The target is an archaeal peptidyl-prolyl cis-trans isomerase with the sequence: MAKKIKFNYTGKLDGGEIFDTSMHEEHGHPIEFEVGKGTIIPGLEKELISMKKGDKKEILVKADEAYGQPQENLVRELPKGPVPEGMKLEKGAVIYLKTPEGHPFPAKVVEVKEETVLLDLNHPLAGKDLTFEVEVVDISEEK

The starting binder is a nanobody (VHH) with the sequence: EVQLVESGGGVVQPGGSLRLSCVASRINVIINSMAWYRQTPGNQRDWLATIYVLGLTNYADSVKGRFTVSRDNAKNTVYLQMNSLRPEDTALYYCRDEDTGYWGQGTLVTVSS

Modelled complex:
């Protein structure tokens, strides 16, 4: 049996900053997922499964059940020479480098050294606990 | 400054398919809600599809089942796969970052018999 849950949510970081929401102003719509397909972060799915239609809840999802912990092998040290002009090269800044195929990819500056820069390529939400305000709009099963 | 560059538009016969691309700079598509819109002359831009930070997607009724939005985080790119195209899908297609409100310049899709 395929169980589907339709819900609205607003996701917040510590301190209340919204990082994701289904409730965009005039274009907000409840979102649907199929249980057991791994399409949303595990900590959120786990809590939504236990809820009933019409339920509202604030859900704390620990990093291990959200986007995981940062991986050390995704922190890379690069020479400063390849960093494009006009990029702000300071701790905490996000810069955009190019793949060999010319695609931009983001990197967060961890440390600026004399000849190199230490860059973090992890998912921006890795290591972060997330708070979701959710409302279950509908629950359905499909055979 | 945020830059969104659409490509992949062109001329196609009814029933055909196209894949549009939106390459983003100075924003990260994995932490921003990204959307596709389209516009015909003299009309407002119509929302088509959104991919959220969570990775779930949502679609306007007019394109549900025919269009699929996706993203490739390694390329900082969002896609719109358009299948079973109809003459009424002829429009200028825009990528938008829903968090900043920034628009691309658009790519033209013409569906003609």
């Amino acid at each position: 049996m395929a169980k589907k849950i339709k819900f609205n949510y607003t996701g917040k970081l510590d301190g209340g900053e919204i990082f994701d929401t289904s409730m965009h102003e005039e274009h907000g719509h409840p979102i649907e997922f199929e249980v057991g397909k791994g399409t949303i972060i595990p900590g959120l799915e786990k809590e939504l499964i236990s809820m009933k239609k019409g339920d509202k809840k604030e859900i704390l999802v620990k990093a291990d059940e959200a986007y995981g912990q940062p991986q050390e092998n995704l922190v890379r040290e690069l020479p400063k020479g390849p960093v494009p002009e006009g990029m702000k090269l300071e701790k905490g800044a996000v810069i955009y480098l190019k793949t060999p195929e010319g695609h931009p990819f983001p990197a967060k500056v961890v440390e600026v050294k004399e000849e190199t820069v230490l860059l973090d390529l992890n998912h921006p939400l890795a290591g972060k606990d997330l708070t979701f305000e959710v409302e279950v709009v509908d629950i359905s099963e499909e055979k | 400054e945020v830059q969104l560059v659409e490509s992949g538009g062109g001329v196609v016969q009814p029933g055909g398919s196209l894949r549009l691309s939106c390459v983003a700079s100075r924003i990260n598509v994995i932490i921003n809600s990204m959307a596709w819109y389209r516009q015909t002359p003299g009309n407002q831009r119509d929302w088509l599809a959104t991919i959220y930070v969570l990775g779930l997607t949502n679609y306007a009724d007019s394109v549900k089942g025919r269009f699929t939005v996706s993203r490739d985080n390694a390329k900082n790119t969002v896609y719109l796969q358009m299948n079973s195209l109809r003459p009424e899908d002829t429009a200028l297609y825009y990528c938008r970052d829903e968090d900043t409100g920034y628009w691309g310049q658009g790519t033209l899709v013409t569906v003609s018999s």

Residues are numbered sequentially along each chain, not by an antibody scheme. All structures and changes in binding described here are predictions, and none has been measured.

The site is largely hydrophobic. From the binder's CDR2, L54 lies against target Y9, I41, L44 and F132, and L56 against target F7, I31, F33 and I40, while the backbones of V53 and L54 hydrogen-bond to target D20. CDR1 reaches target Y96, P106 and the H123–L125 loop, and the framework meets target H27, H29, H103 and P104.

## Mutant 1: R26G/I30F/Y52V

R26G/I30F/Y52V is predicted to bind far more weakly than the starting design. Originally, binder R26 contacts target Y96, I30 rests on target H123 and P124, and Y52 covers target T21 and I31. The mutant cannot be placed reliably, and the effects of shrinking two side chains and enlarging another cannot be separated.

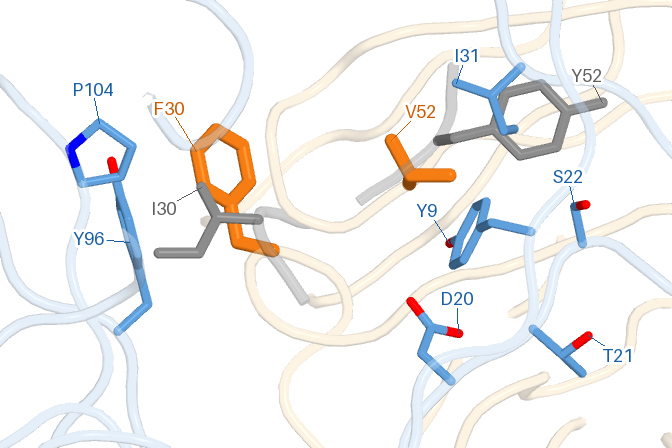
Y52V and I30F near target T21, I31 and Y96, with old side chains gray, new ones orange and target residues blue. Here and below, any dashes link polar atoms that lie close in one sampled model; a bond that most other predictions lack is treated as absent in the text.

## Mutant 2: Y52N/L54T/D99E

Y52N/L54T/D99E brings a large predicted loss, with no dependable binding mode. Binder D99 only grazes target H24, so the likelier cause is the substitution of small polar groups for the well-packed Y52 and L54.

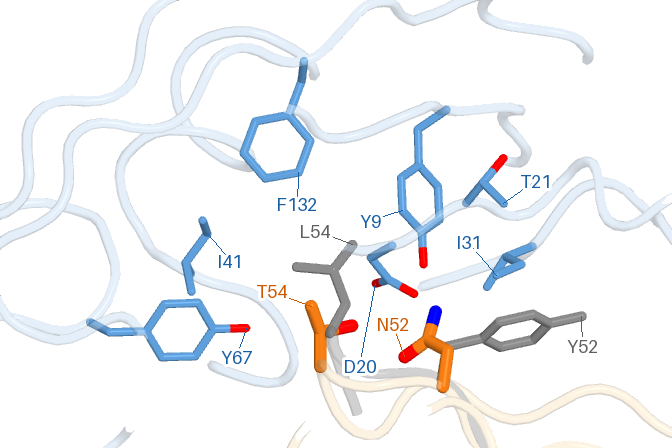
L54T and Y52N laid onto the earlier pose, near target Y9, T21, I31 and F132.

## Mutant 3: R26K/Y52D/V53T

R26K/Y52D/V53T scores far below the starting design, and its position on the target is uncertain. Y52D replaces an aromatic ring with a negative charge near target D20. Repulsion is plausible, although the other mutations may contribute.

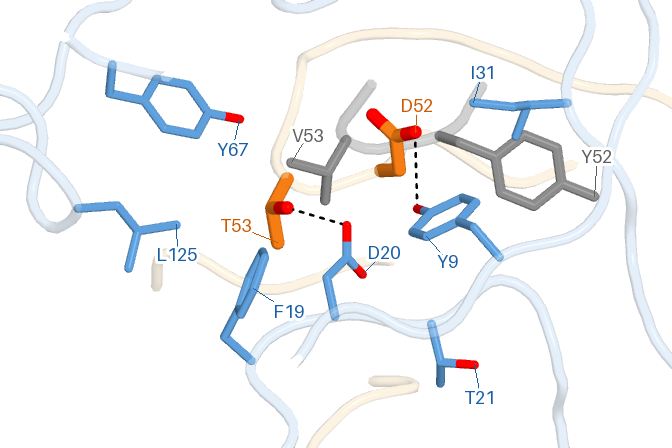
Y52D and V53T beside target F19, D20, T21 and I31.

## Mutant 4: V53S

V53S alone is predicted to be very harmful, leaving no credible complex. Binder V53 both rests against target D20 and hydrogen-bonds to it. Serine could supply the same backbone bond, which suggests that valine's branched, nonpolar side chain matters for packing or loop shape.

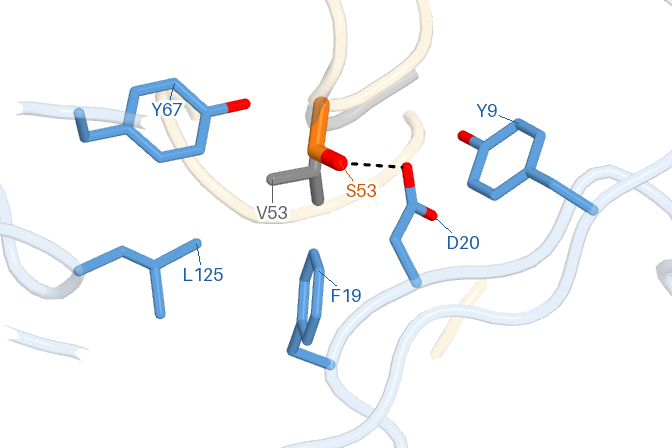
V53S among target F19, D20, Y67 and L125.

## Mutant 5: L56W

With L56W, predicted binding is much weaker, and no clear pose emerges. The original leucine fits among target F7, I31, F33 and I40. Tryptophan is also hydrophobic, but its rigid double ring is probably too large for this space.

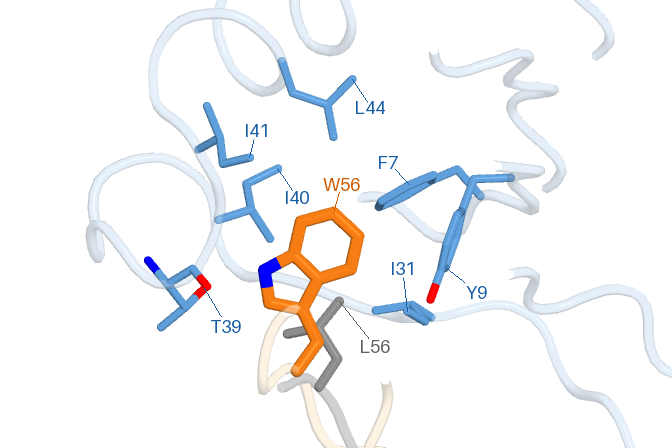
L56W facing target F7, I31, T39 and I40.

## Mutant 6: N58H

A large predicted loss follows N58H. Binder N58 only brushes target H29 and P30, and the mutant has no trustworthy pose, so the contacts do not explain the result.

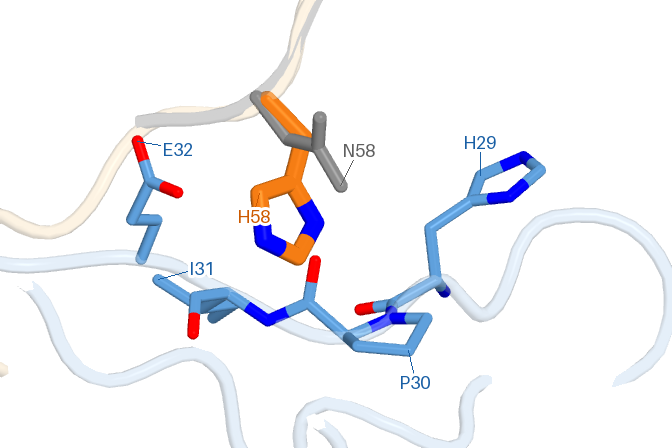
N58H laid onto the earlier pose, beside target H29, P30, I31 and E32.

## Mutant 7: V53M/L54V/T57V

V53M/L54V/T57V scores far below the starting design and cannot be positioned with confidence. Methionine may crowd target D20, while valine at 54 may fall short of target L44 and F132. Binder T57 had only a glancing contact with target I31, but its mutation cannot be ruled out as a cause.

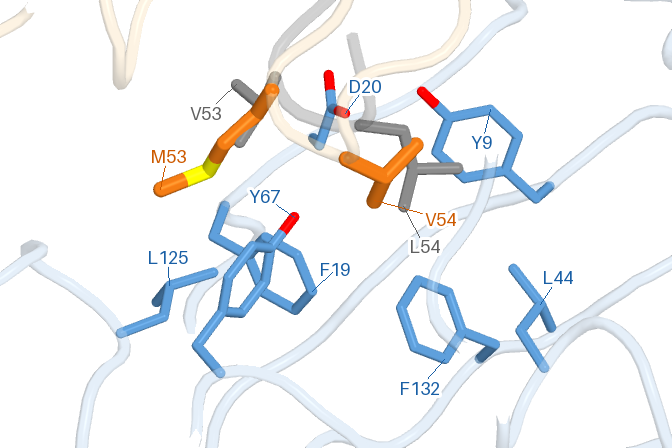
L54V and V53M near target Y9, D20, L44 and F132.

## Mutant 8: S33R

S33R is predicted to bind more tightly and becomes the best design so far. The serine lightly contacts target D20 and H24, and arginine extends this to T21. A positive charge near D20 may be favorable, although the contacts remain marginal and no salt bridge is seen. S33R is carried forward.

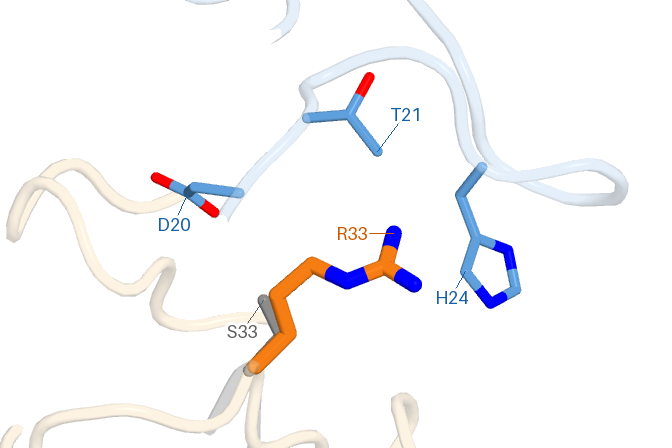
S33R beside target D20, T21 and H24.

## Mutant 9: L54G

Added to the S33R design, L54G is predicted to be very harmful. In that design binder L54 nestles among target Y9, I40, I41, L44 and F132. Glycine removes the side chain and loosens the backbone, which probably explains why no convincing complex remains.

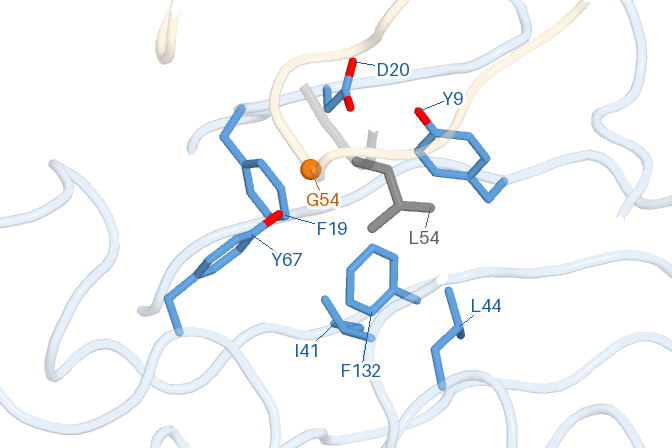
L54G among target Y9, I41, L44 and F132.

## Mutant 10: N28T/V53D/L56F

N28T/V53D/L56F gives a large predicted loss and an unresolved pose. Before mutation, binder N28 contacts target Y96 and P106, and V53 lies against target F19 and D20. Aspartate could repel D20, and phenylalanine could overfill the space around binder position 56, but neither effect is isolated.

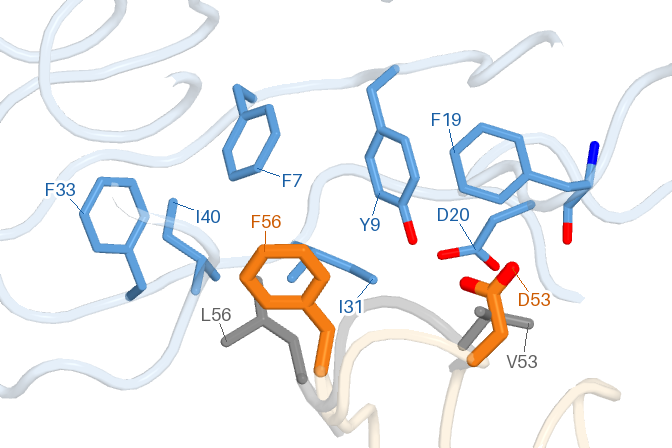
L56F and V53D laid onto the earlier pose, near target F7, F19, D20 and F33.

## Mutant 11: V53H

V53H scores far below the best design so far, with no reliable placement. A polar ring seems ill suited to valine's place against target F19 and D20. Together with V53S, this suggests a narrow tolerance for size and polarity.

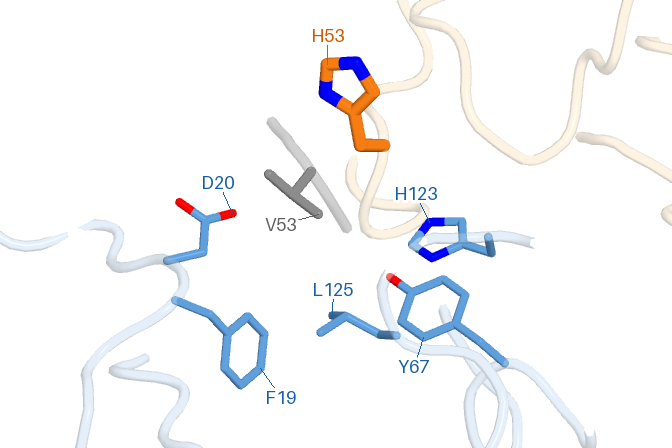
V53H beside target F19, D20, Y67 and L125.

## Mutant 12: R26L/I31K/Y52V

Much weaker binding is predicted for R26L/I31K/Y52V, whose orientation is uncertain. In the S33R design, binder R26 only skims target Y96. Likelier causes are the charge that I31K brings toward the nonpolar target P124 and L125, and the loss of binder Y52's ring.

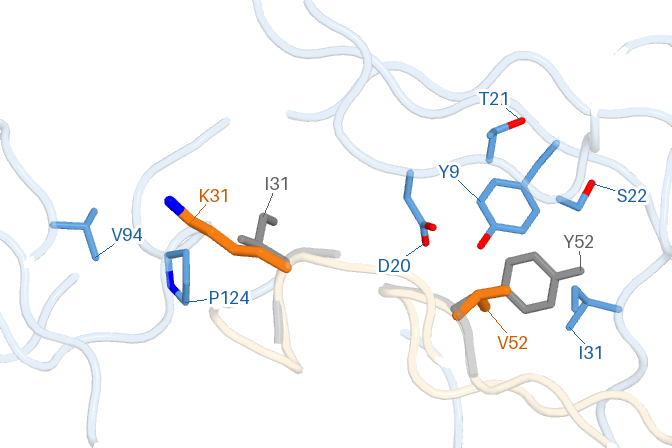
Y52V and I31K near target T21, I31 and P124.

## Mutant 13: R96K

R96K is predicted to be harmless, scoring about level with the best design so far, and is not retained. Neither side chain makes a lasting contact with the target, and the charge is conserved. Elsewhere, binder R26 regains a backbone hydrogen bond to target Y96, without evident benefit.

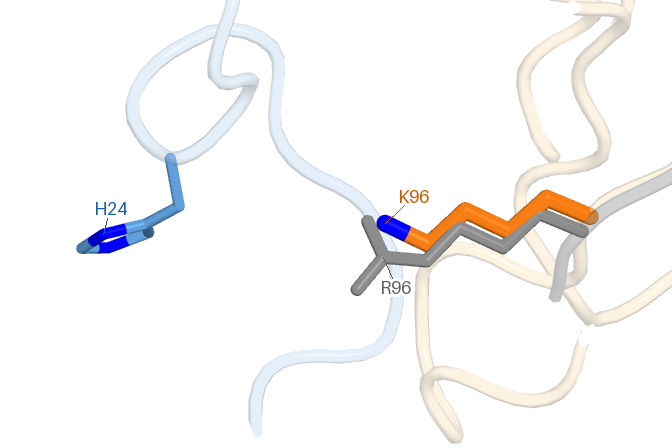
R96K shown with target H24.

## Mutant 14: N28T/V53M/R96S

N28T/V53M/R96S is predicted to be very harmful and yields no well-defined complex. Binder R96 has no stable target contact to lose. Given the single mutants at 53, a poor fit of methionine against target F19 and D20 is plausible, though N28T and R96S are not tested separately.

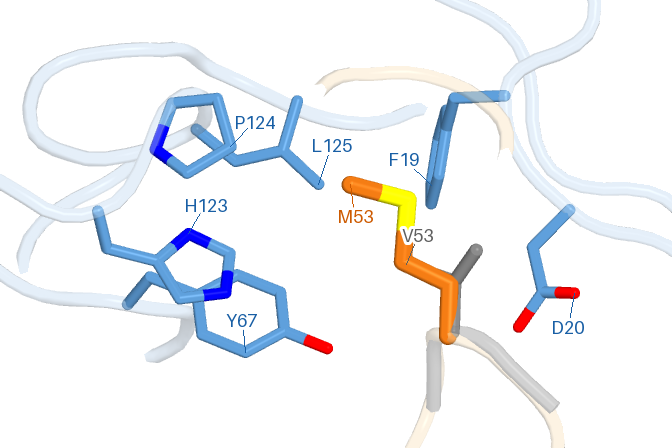
V53M among target F19, D20, Y67 and L125.

## Mutant 15: I31F

I31F produces a large predicted loss. The phenylalanine keeps isoleucine's contacts with target P124 and L125 and also reaches target F19, so lost contacts do not account for the result. The ring may strain the fit; touching more of the target need not improve a design.

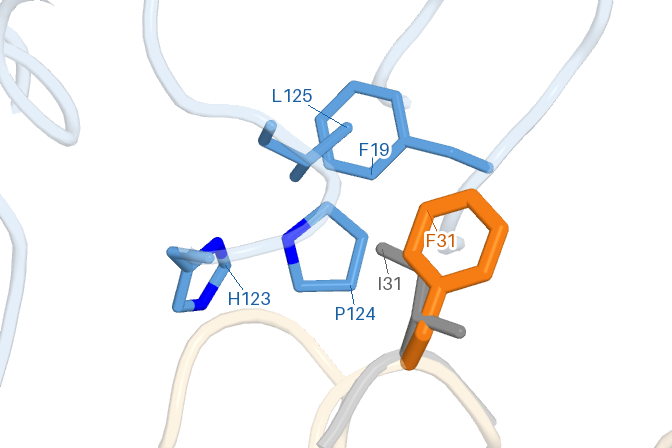
I31F beside target F19, H123, P124 and L125.

## Mutant 16: I27L/N28S/I31T

I27L/N28S/I31T is predicted to bind more weakly. Binder L27 preserves the backbone hydrogen bond to target Y96, but S28 loses its own bond to Y96 and its packing against target P106. Binder T31 retains target P124 but gives up L125. This thinner CDR1 interface probably underlies the loss.

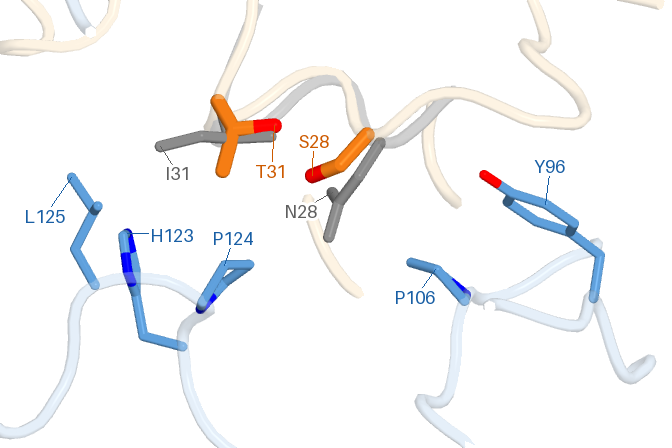
I31T and N28S near target Y96, P106, P124 and L125.

## Mutant 17: I30A/L54I/E98R

I30A/L54I/E98R gives a predicted gain over the S33R design, and all three mutations are kept. Binder A30 loses target P124 and only grazes H123. I54 retains target Y9, F132 and the backbone bond to D20, but no longer lies against I40, I41 or L44. R98 loses glutamate's faint contacts with target H24 and H27, while binder L56 gains target T39. A subtle resettling of CDR2 is possible, but these mostly reduced contacts do not explain the gain, and no single mutation can be credited.

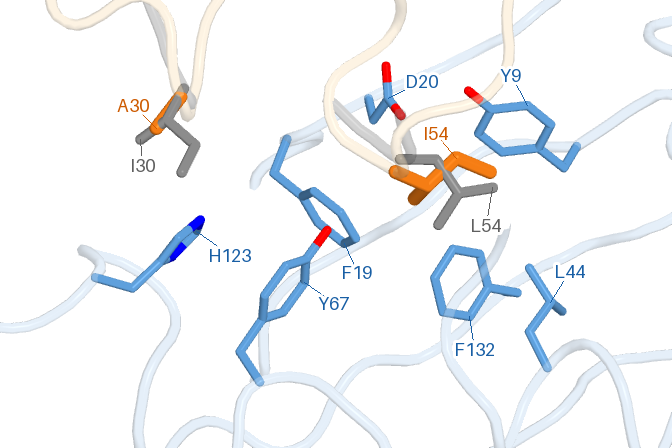
L54I and I30A near target Y9, D20, H123 and F132.

## The resulting design

The best design overall is mutant 17, which carries I30A/S33R/L54I/E98R: EVQLVESGGGVVQPGGSLRLSCVASRINVAINRMAWYRQTPGNQRDWLATIYVIGLTNYADSVKGRFTVSRDNAKNTVYLQMNSLRPEDTALYYCRDRDTGYWGQGTLVTVSS

It scores far above the starting design, and its interface is predicted with moderate confidence.

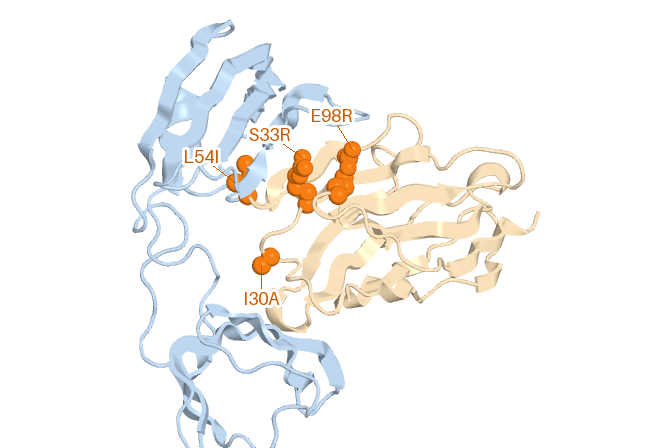
The whole final complex, with the target pale blue, the binder pale orange and side chains that differ from the start as orange spheres.

## What the target favors

The predictions favor a binder anchored by compact hydrophobic side chains in CDR2. Valine at 53 lies against target F19 and D20, with backbone hydrogen bonds to D20 and Y67. Leucine or isoleucine at 54 reaches target Y9 and F132, and leucine at 56 fits among target F7, I31, F33, T39 and I40. Tyrosine at 52, over target T21 and I31, appears worth keeping, although it is only ever replaced alongside other residues.

In CDR1, the favored arrangement has backbone bonds from I27 and N28 to target Y96, and isoleucine at 31 against target P124. Framework residues V23, K75 and N76 cover the target strand bearing H103, P104 and P106. Arginine at binder position 33 is the only substitution predicted to help on its own, while alanine at 30 and arginine at 98 are accepted in combination with L54I.

The predictions disfavor serine or histidine at binder position 53, glycine at 54, tryptophan at 56, phenylalanine at 31 and histidine at 58. On this hydrophobic surface, a side chain of matching size and shape appears to count for more than added bulk.